# Tuning a nanobody against a bacterial DUF4325 domain-containing protein

The target, a bacterial DUF4325 domain-containing protein: MIMIKVNDHVNQCYSNSDGDVIRVLIADHLGKGQKVSVSFDKIDSISASFVNSAFIDLLEMYTFDTIRQLLGFADSSKSINNLIKKRFSFEVNERSYKKSPKGMMLQPN

The starting binder, a 115-residue nanobody: QLQLVESGGGLVQAGGSMRLSCAASRNIKYFLVGWHRQAPGKQRELVAKIFGERTDYADSVKGRFTISRDNTKNTVYLQMNSLKVEDTAVYYCAAALGRYSTAYWGQGTQVTVSS

Backbone model:
Amino acid sequence: MIMIKVNDHVNQCYSNSDGDVIRVLIADHLGKGQKVSVSFDKIDSISASFVNSAFIDLLEMYTFDTIRQLLGFADSSKSINNLIKKRFSFEVNERSYKKSPKGMMLQPN
Amino acid sequence: QLQLVESGGGLVQAGGSMRLSCAASRNIKYFLVGWHRQAPGKQRELVAKIFGERTDYADSVKGRFTISRDNTKNTVYLQMNSLKVEDTAVYYCAAALGRYSTAYWGQGTQVTVSS
Repeated sequence: MIMIKVNDHVNQCYSNSDGDVIRVLIADHLGKGQKVSVSFDKIDSISASFVNSAFIDLLEMYTFDTIRQLLGFADSSKSINNLIKKRFSFEVNERSYKKSPKGMMLQPN
Repeated sequence: QLQLVESGGGLVQAGGSMRLSCAASRNIKYFLVGWHRQAPGKQRELVAKIFGERTDYADSVKGRFTISRDNTKNTVYLQMNSLKVEDTAVYYCAAALGRYSTAYWGQGTQVTVSS
């Protein structure tokens, strides 16, 4: 079991950019078949943007079955757990009907 | 920092094929990478993108263009087949860590399709 403490890597869980940092750490361990627990210790709240980039975008790399088996959460409030669950449920259902992947074009800085 | 260098452009006859390469200065395994193009007097448009195992294409190039990645070479390719005069443009490689992250852009490579 690998633990990733979110607050060790980002100051807050607001932006997509915050989520991208966490996603890369998770993806590397999942690629090795390792179980990962993501801890929200010292994190009061998270945004949908963070959840999408940190967790939902793992579906671009791994099946939902793999994510469900290997990825867990710790030190998370009920509100955090509910947001993550709702986002995965929505995305998994929508992917069965999608003609193309969701996402925005790359943007110039 | 990430640097991207496109290569492989040039002059080709309509109906022909060409492969573009985008070499990255570091590992881009977890990056969203896209090919864009800009024809004279037109807005830049996304042609193809790859993120993880998923690929997507503009309707105008579906079935003719293929994006692929070789992570051991930090390189993304655009295979262009059945080229048309309207494919004439400067082709740019762009990469970002995520969908809304700041993108890094190459300088572009000219593709000219003659009739």

The site combined two helical stretches of the target, roughly Asn16 to Gly31 and Asp57 to Met61, with the loop at Tyr62 and the C-terminal tail from Ser100 to Asn109. It presented several acidic side chains around target Arg23, along with the nonpolar Val24, Met61, Met104, Met105 and Leu106.

Residues are numbered sequentially along each chain, without an antibody numbering scheme, and every mutation was in the binder. All structures and binding outcomes here were computed, and none was measured.

## 1. Arg99Gln

Arg99 in CDR3 formed salt bridges with target Asp57 and Glu60 and touched Gly103, but also lay near the like charge of target Arg95. Against Arg99Gln, the starting design remained the better predicted binder.

Gln99 made a hydrogen bond to target Asp57, and binder Leu32 picked up target Met104. Glutamine probably offered too little in exchange for the salt bridges.

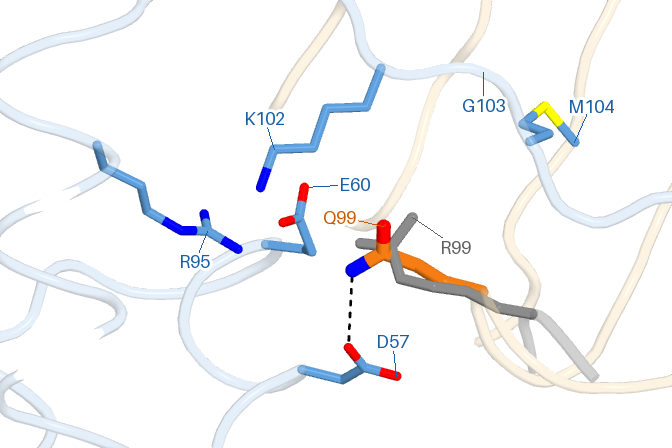
Arg99Gln, with the old side chain in gray, the new one in orange, and target residues including Asp57, Glu60 and Arg95 in blue. These views use one predicted model apiece and draw its polar contacts as dashes; some don't hold up in repeat predictions, and the text doesn't count them.

## 2. Gly98Ala

Gly98 in CDR3 only grazed target Asp20 and Arg23. With Gly98Ala, the nanobody was predicted to bind far worse.

The variant could not be placed reliably on the target. So large a penalty for a methyl group suggested a tight space, or a loop conformation that needed glycine's backbone freedom.

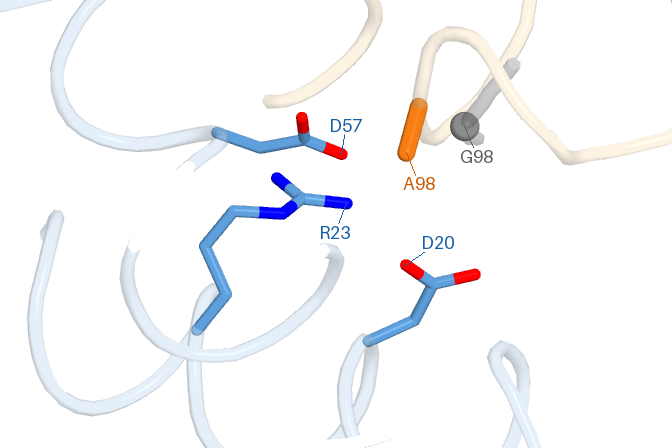
Gly98Ala, shown with target Asp20, Arg23 and Asp57.

## 3. Leu32Tyr + Tyr100Phe

Leu32 in CDR1 lay against target Leu106, and Tyr100 in CDR3 against target Asn16. With Leu32Tyr + Tyr100Phe, the design ranked below the starting one in predicted binding.

Tyr32 met target Met104 instead, while Phe100 stayed on Asn16. Binder Phe51 lost target Asp57, and binder Arg99 lost its salt bridge to target Glu60. These indirect losses may have been the cost, but neither mutation could be singled out.

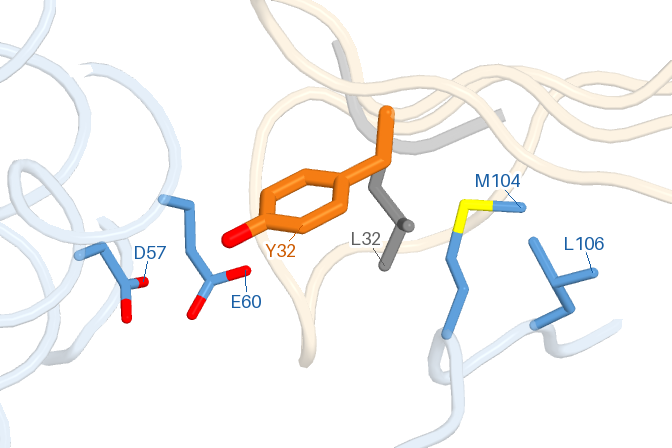
Leu32Tyr, shown with target Asp57, Glu60, Met104 and Leu106.

## 4. Lys49Val + Ser101Lys

Lys49 in CDR2 brushed target Gly103 and Met104, while Ser101 in CDR3 hydrogen-bonded to target Asp20. Predicted affinity for Lys49Val + Ser101Lys fell sharply.

No dependable model of the complex emerged. Lysine might seem a natural partner for aspartate, but it may have been too long to replace serine's close hydrogen bond. The valine could equally have been responsible.

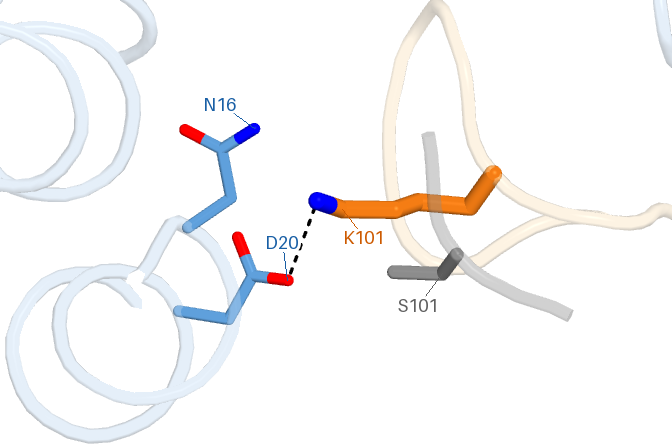
Ser101Lys, shown with target Asn16 and Asp20.

## 5. Arg99Ile

In the still unchanged starting design, Arg99 paired with target Asp57 and Glu60, close to target Arg95. The Arg99Ile variant was expected to bind more tightly, and it became the best design so far.

Ile99 rested against target Asp57, Glu60 and Met105. In CDR2, Glu53 moved its backbone hydrogen bond from target Glu60 to Met61 and reached Tyr62, while binder Lys49 bonded to the backbone of target Lys102. Glutamine had also removed the repulsion from Arg95, so the advantage more likely came from nonpolar packing and the resettled CDR2.

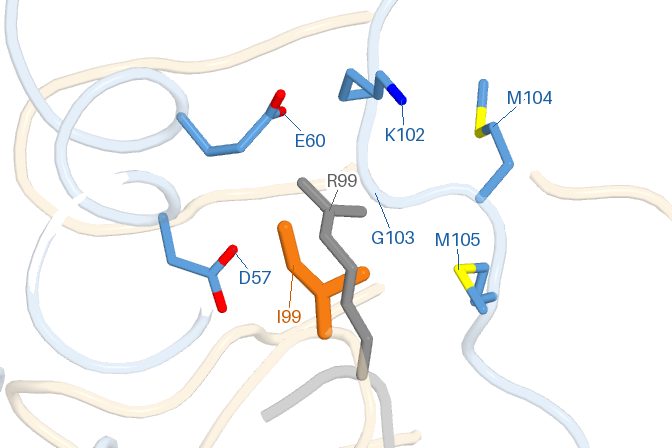
Arg99Ile, shown with target Asp57, Glu60 and Lys102 through Met105.

## 6. Gly98Ile

Beside the new Ile99, Gly98 still made only glancing contact with target Asp20 and Arg23. Gly98Ile greatly weakened predicted affinity.

There was no trustworthy bound arrangement to inspect. A β-branched residue adds bulk and restricts the backbone, and either could have disturbed CDR3.

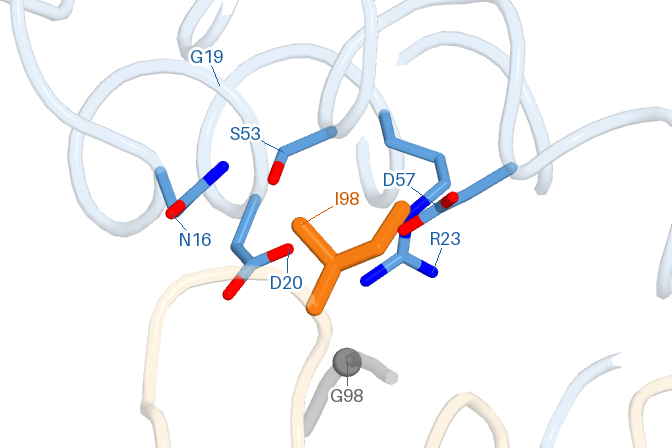
Gly98Ile laid onto the earlier design's pose, with target residues including Gly19, Asp20 and Arg23.

## 7. Gly98Tyr

Gly98Tyr put an aromatic ring on the same glycine, next to target Asp20 and Arg23. The best design so far remained the better predicted binder by a wide margin.

Again the placement was uncertain. With small, branched and aromatic replacements faring alike, the likely difficulty was having a side chain there at all.

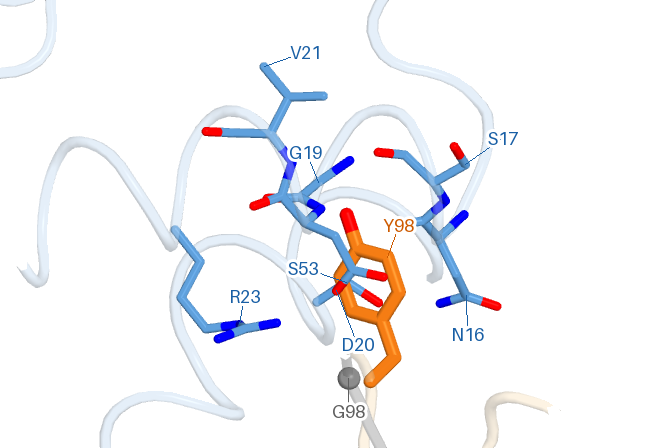
Gly98Tyr laid onto the earlier design's pose, with target residues including Asn16, Asp20 and Arg23.

## 8. Leu97Pro

Leu97 in CDR3 leaned on target Asp20, and its backbone hydrogen-bonded to target Arg23. With Leu97Pro, the nanobody was predicted to bind much worse.

Pro97 kept both interactions, but the binder shifted. Its Glu53 lost the backbone bond to target Met61, and both Glu53 and Arg54 left target Tyr62. Proline's rigidity in CDR3 may have drawn CDR2 out of position.

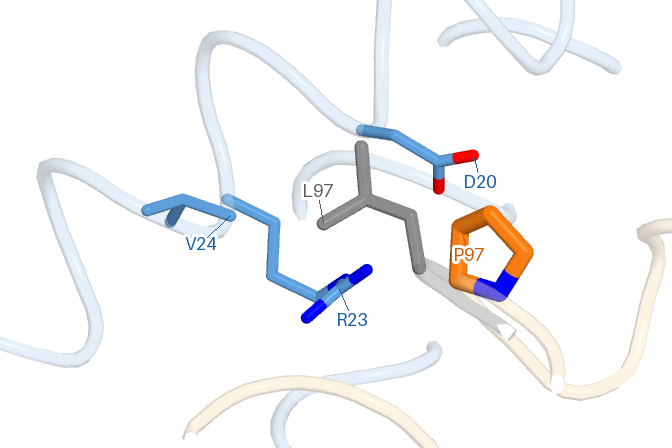
Leu97Pro, shown with target Asp20, Arg23 and Val24.

## 9. Phe51Tyr + Tyr100Phe

Phe51 in CDR2 sat against target Arg23, Glu60 and Met61, and binder Tyr100 against target Asn16 and Met105. Phe51Tyr + Tyr100Phe ranked far below the best design so far in predicted binding.

Tyr51 gained hydrogen bonds to target Arg23 and Asp57, and Phe100 moved to target Asn52 and Asp57. However, binder Glu53 lost target Met61 and Tyr62, and binder Arg54 lost its packing against target Glu60. The new bonds apparently did not repay that disruption, whichever mutation caused it.

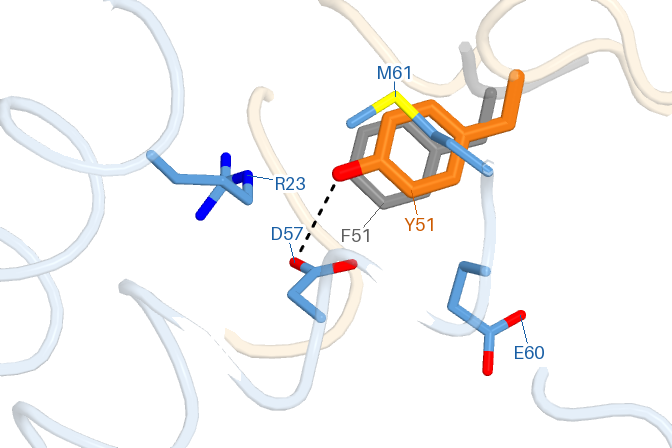
Phe51Tyr, shown with target Arg23, Asp57, Glu60 and Met61.

## 10. Gly34Ile + Tyr100His

Gly34 in CDR1 scarcely reached target Leu106, while binder Tyr100 contacted target Asn16 and Met105. Predicted affinity for Gly34Ile + Tyr100His went up, and both mutations were carried forward alongside Arg99Ile.

Ile34 nestled against target Leu106, and His100 retained Asn16. Binder His36 moved from target Leu106 to Met105, which binder Arg44 also reached, and binder Arg54 gained a backbone bond to target Met61. Filling a nonpolar gap beside Leu106 was a plausible benefit, although neither mutation was tested alone.

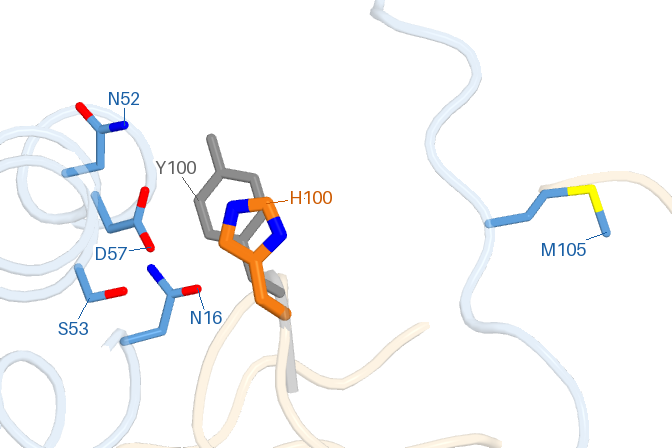
Tyr100His, shown with target residues including Asn16, Asp57 and Met105.

## 11. Leu97Arg

Leu97 now engaged the target through its backbone hydrogen bond to Arg23. The Leu97Arg variant was expected to bind less tightly than the best design so far.

Arg97 kept that bond, so the contacts did not explain the drop. A positive charge near target Arg23 was one possible liability.

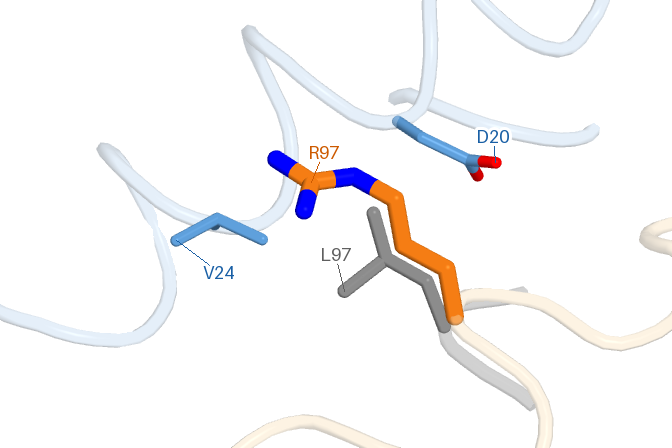
Leu97Arg, shown with target Asp20 and Val24.

## 12. Tyr30Asp

Tyr30 in CDR1 lay across target Val24, Ala27 and Asp28 and hydrogen-bonded to Asp28. Tyr30Asp severely weakened computed affinity.

Asp30 touched only Val24, which binder Leu97 now also contacted. The short carboxylate gave up both the ring's coverage of the helix and the hydrogen bond, and was probably repelled by target Asp28.

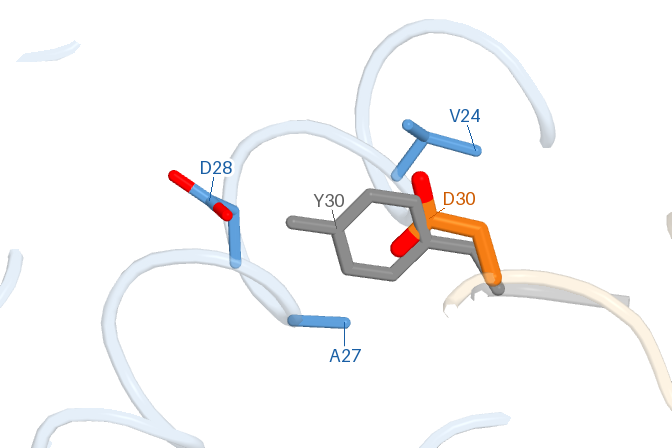
Tyr30Asp, shown with target Val24, Ala27 and Asp28.

## 13. Lys49Phe

By this round, Lys49 formed a salt bridge with target Glu60 and lay along Met104. Against Lys49Phe, the best design so far stayed ahead in predicted binding.

Phe49 contacted target Pro101 and Met104. Binder Arg54 took over the salt bridge, but came near target Arg95 and lost its bond to the target's Leu59 backbone. Binder His36 and Arg44 also left target Met105. The added ring seemed not to cover these costs.

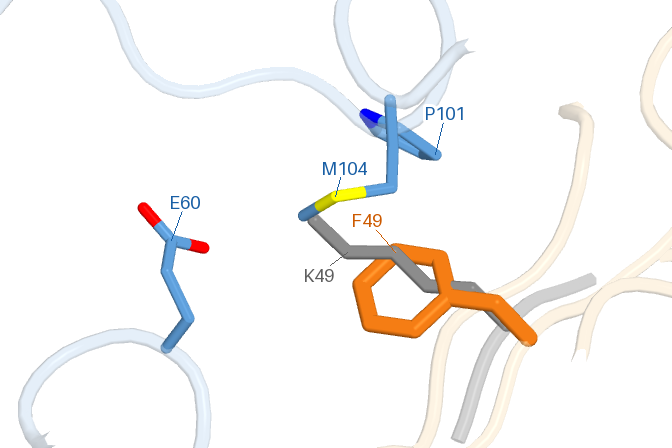
Lys49Phe, shown with target Glu60, Pro101 and Met104.

## 14. Phe51Asn + Ser101Tyr

Phe51 rested on target Glu60 and Met61, and binder Ser101 held its hydrogen bond to target Asp20. With Phe51Asn + Ser101Tyr, the nanobody was predicted to bind far worse.

The complex was too uncertain to interpret. Losing the ring at position 51, crowding position 101, or both could have accounted for the result.

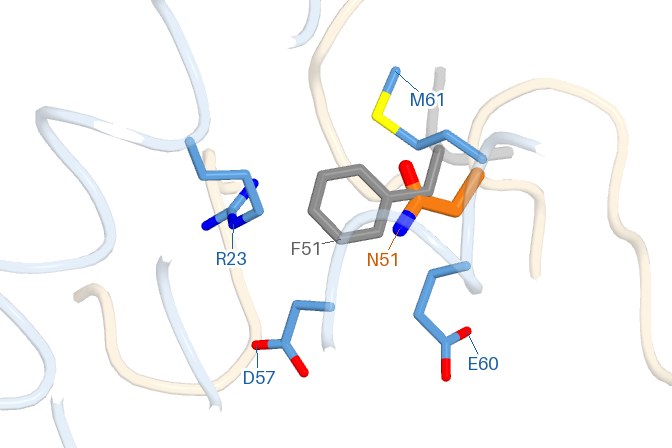
Phe51Asn, shown with target Arg23, Asp57, Glu60 and Met61.

## 15. Phe51Glu

Phe51Glu alone replaced the ring that lay on target Glu60 and Met61. The variant ranked far below the best design so far as a predicted binder.

It found no well-defined position on the target. Glutamate presumably sacrificed aromatic packing while bringing negative charge toward target Asp57 and Glu60.

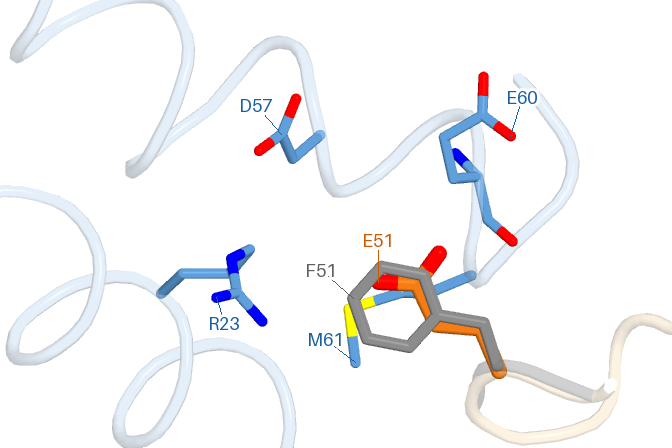
Phe51Glu laid onto the earlier design's pose, with target Arg23, Asp57, Glu60 and Met61.

## 16. Gly98Arg

Gly98Arg introduced a positive charge where glycine had skimmed target Asp20 and Arg23. Predicted affinity dropped steeply.

Arg98 did form a salt bridge with target Asp20 and touched Asn16. But its CDR3 neighbours let go of the target: Ile99 lost Asp57, His100 lost Asn16, and Ser101 lost its bond to Asp20. This again suggested that the loop could not accommodate a side chain here and keep its fit.

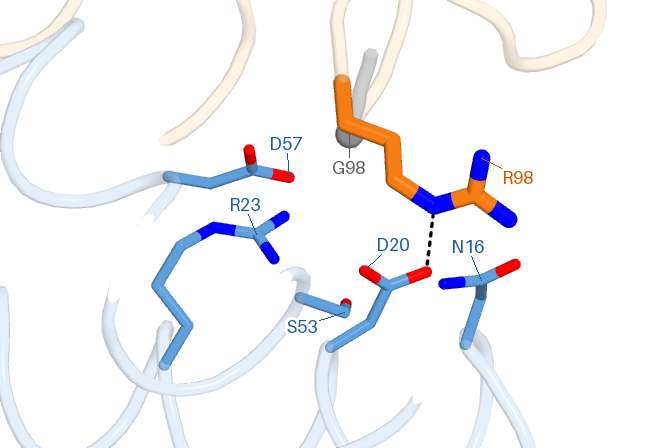
Gly98Arg, shown with target residues including Asn16, Asp20 and Arg23.

## 17. Phe51Trp

Phe51Trp enlarged the ring that contacted target Glu60 and Met61. The variant was expected to bind more tightly than the best design so far, and it was kept.

Trp51 retained those partners and added target Arg23, Asp57 and Met104, while binder Leu97 gained target Val24. Binder Arg44 lost target Met105, and binder Ile99 lost target Glu60. The broad indole probably outweighed these losses by spanning both helical stretches and the tail.

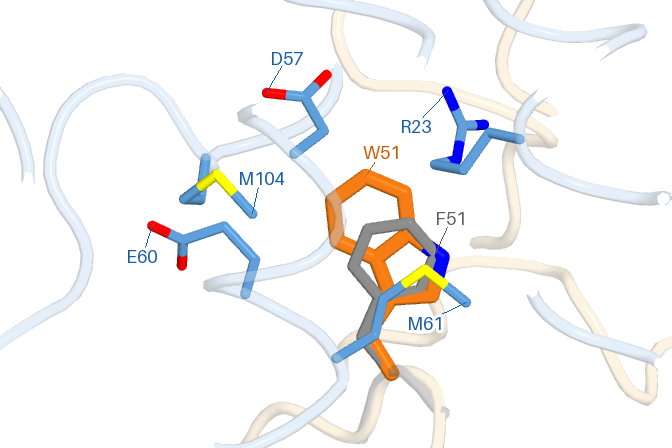
Phe51Trp, shown with target Arg23, Asp57, Glu60, Met61 and Met104.

## The final design and what the predictions favored

The best design overall carried Gly34Ile + Phe51Trp + Arg99Ile + Tyr100His. It was predicted to bind far better than the start, and its interface was modelled with confidence.

Its sequence: QLQLVESGGGLVQAGGSMRLSCAASRNIKYFLVIWHRQAPGKQRELVAKIWGERTDYADSVKGRFTISRDNTKNTVYLQMNSLKVEDTAVYYCAAALGIHSTAYWGQGTQVTVSS

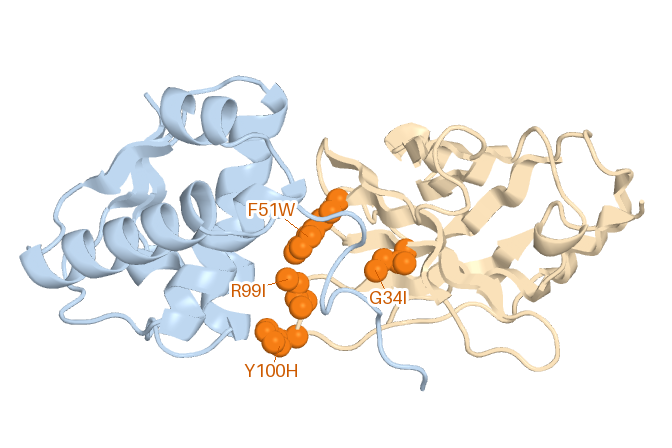
The whole final complex, with the target in pale blue, the binder in pale orange and the side chains that differ from the start as orange spheres.

The predictions favored aromatic and nonpolar packing, despite the site's many charges. Binder position 51 did best with a large aromatic, position 99 with isoleucine, and position 30 with tyrosine lying along the target helix at Val24 to Asp28. Ile34 and His100 were favored as a pair. In the final model, binder Ile34, Ala94, Ala96, Ala103 and Trp105 gathered around target Leu106.

They also favored keeping glycine at 98, leucine at 97, and lysine at 49 opposite target Glu60. The final design preserved the bond from binder Ser101 to target Asp20, although that serine was never mutated alone, and held target Met61 through the backbones of binder Glu53 and Arg54.

The changes to avoid, on these predictions, were a side chain at 98, proline or arginine at 97, and an acid at 30 or 51. A new salt bridge or hydrogen bond tended to be a poor trade when it came with the loss of established CDR2 or CDR3 contacts.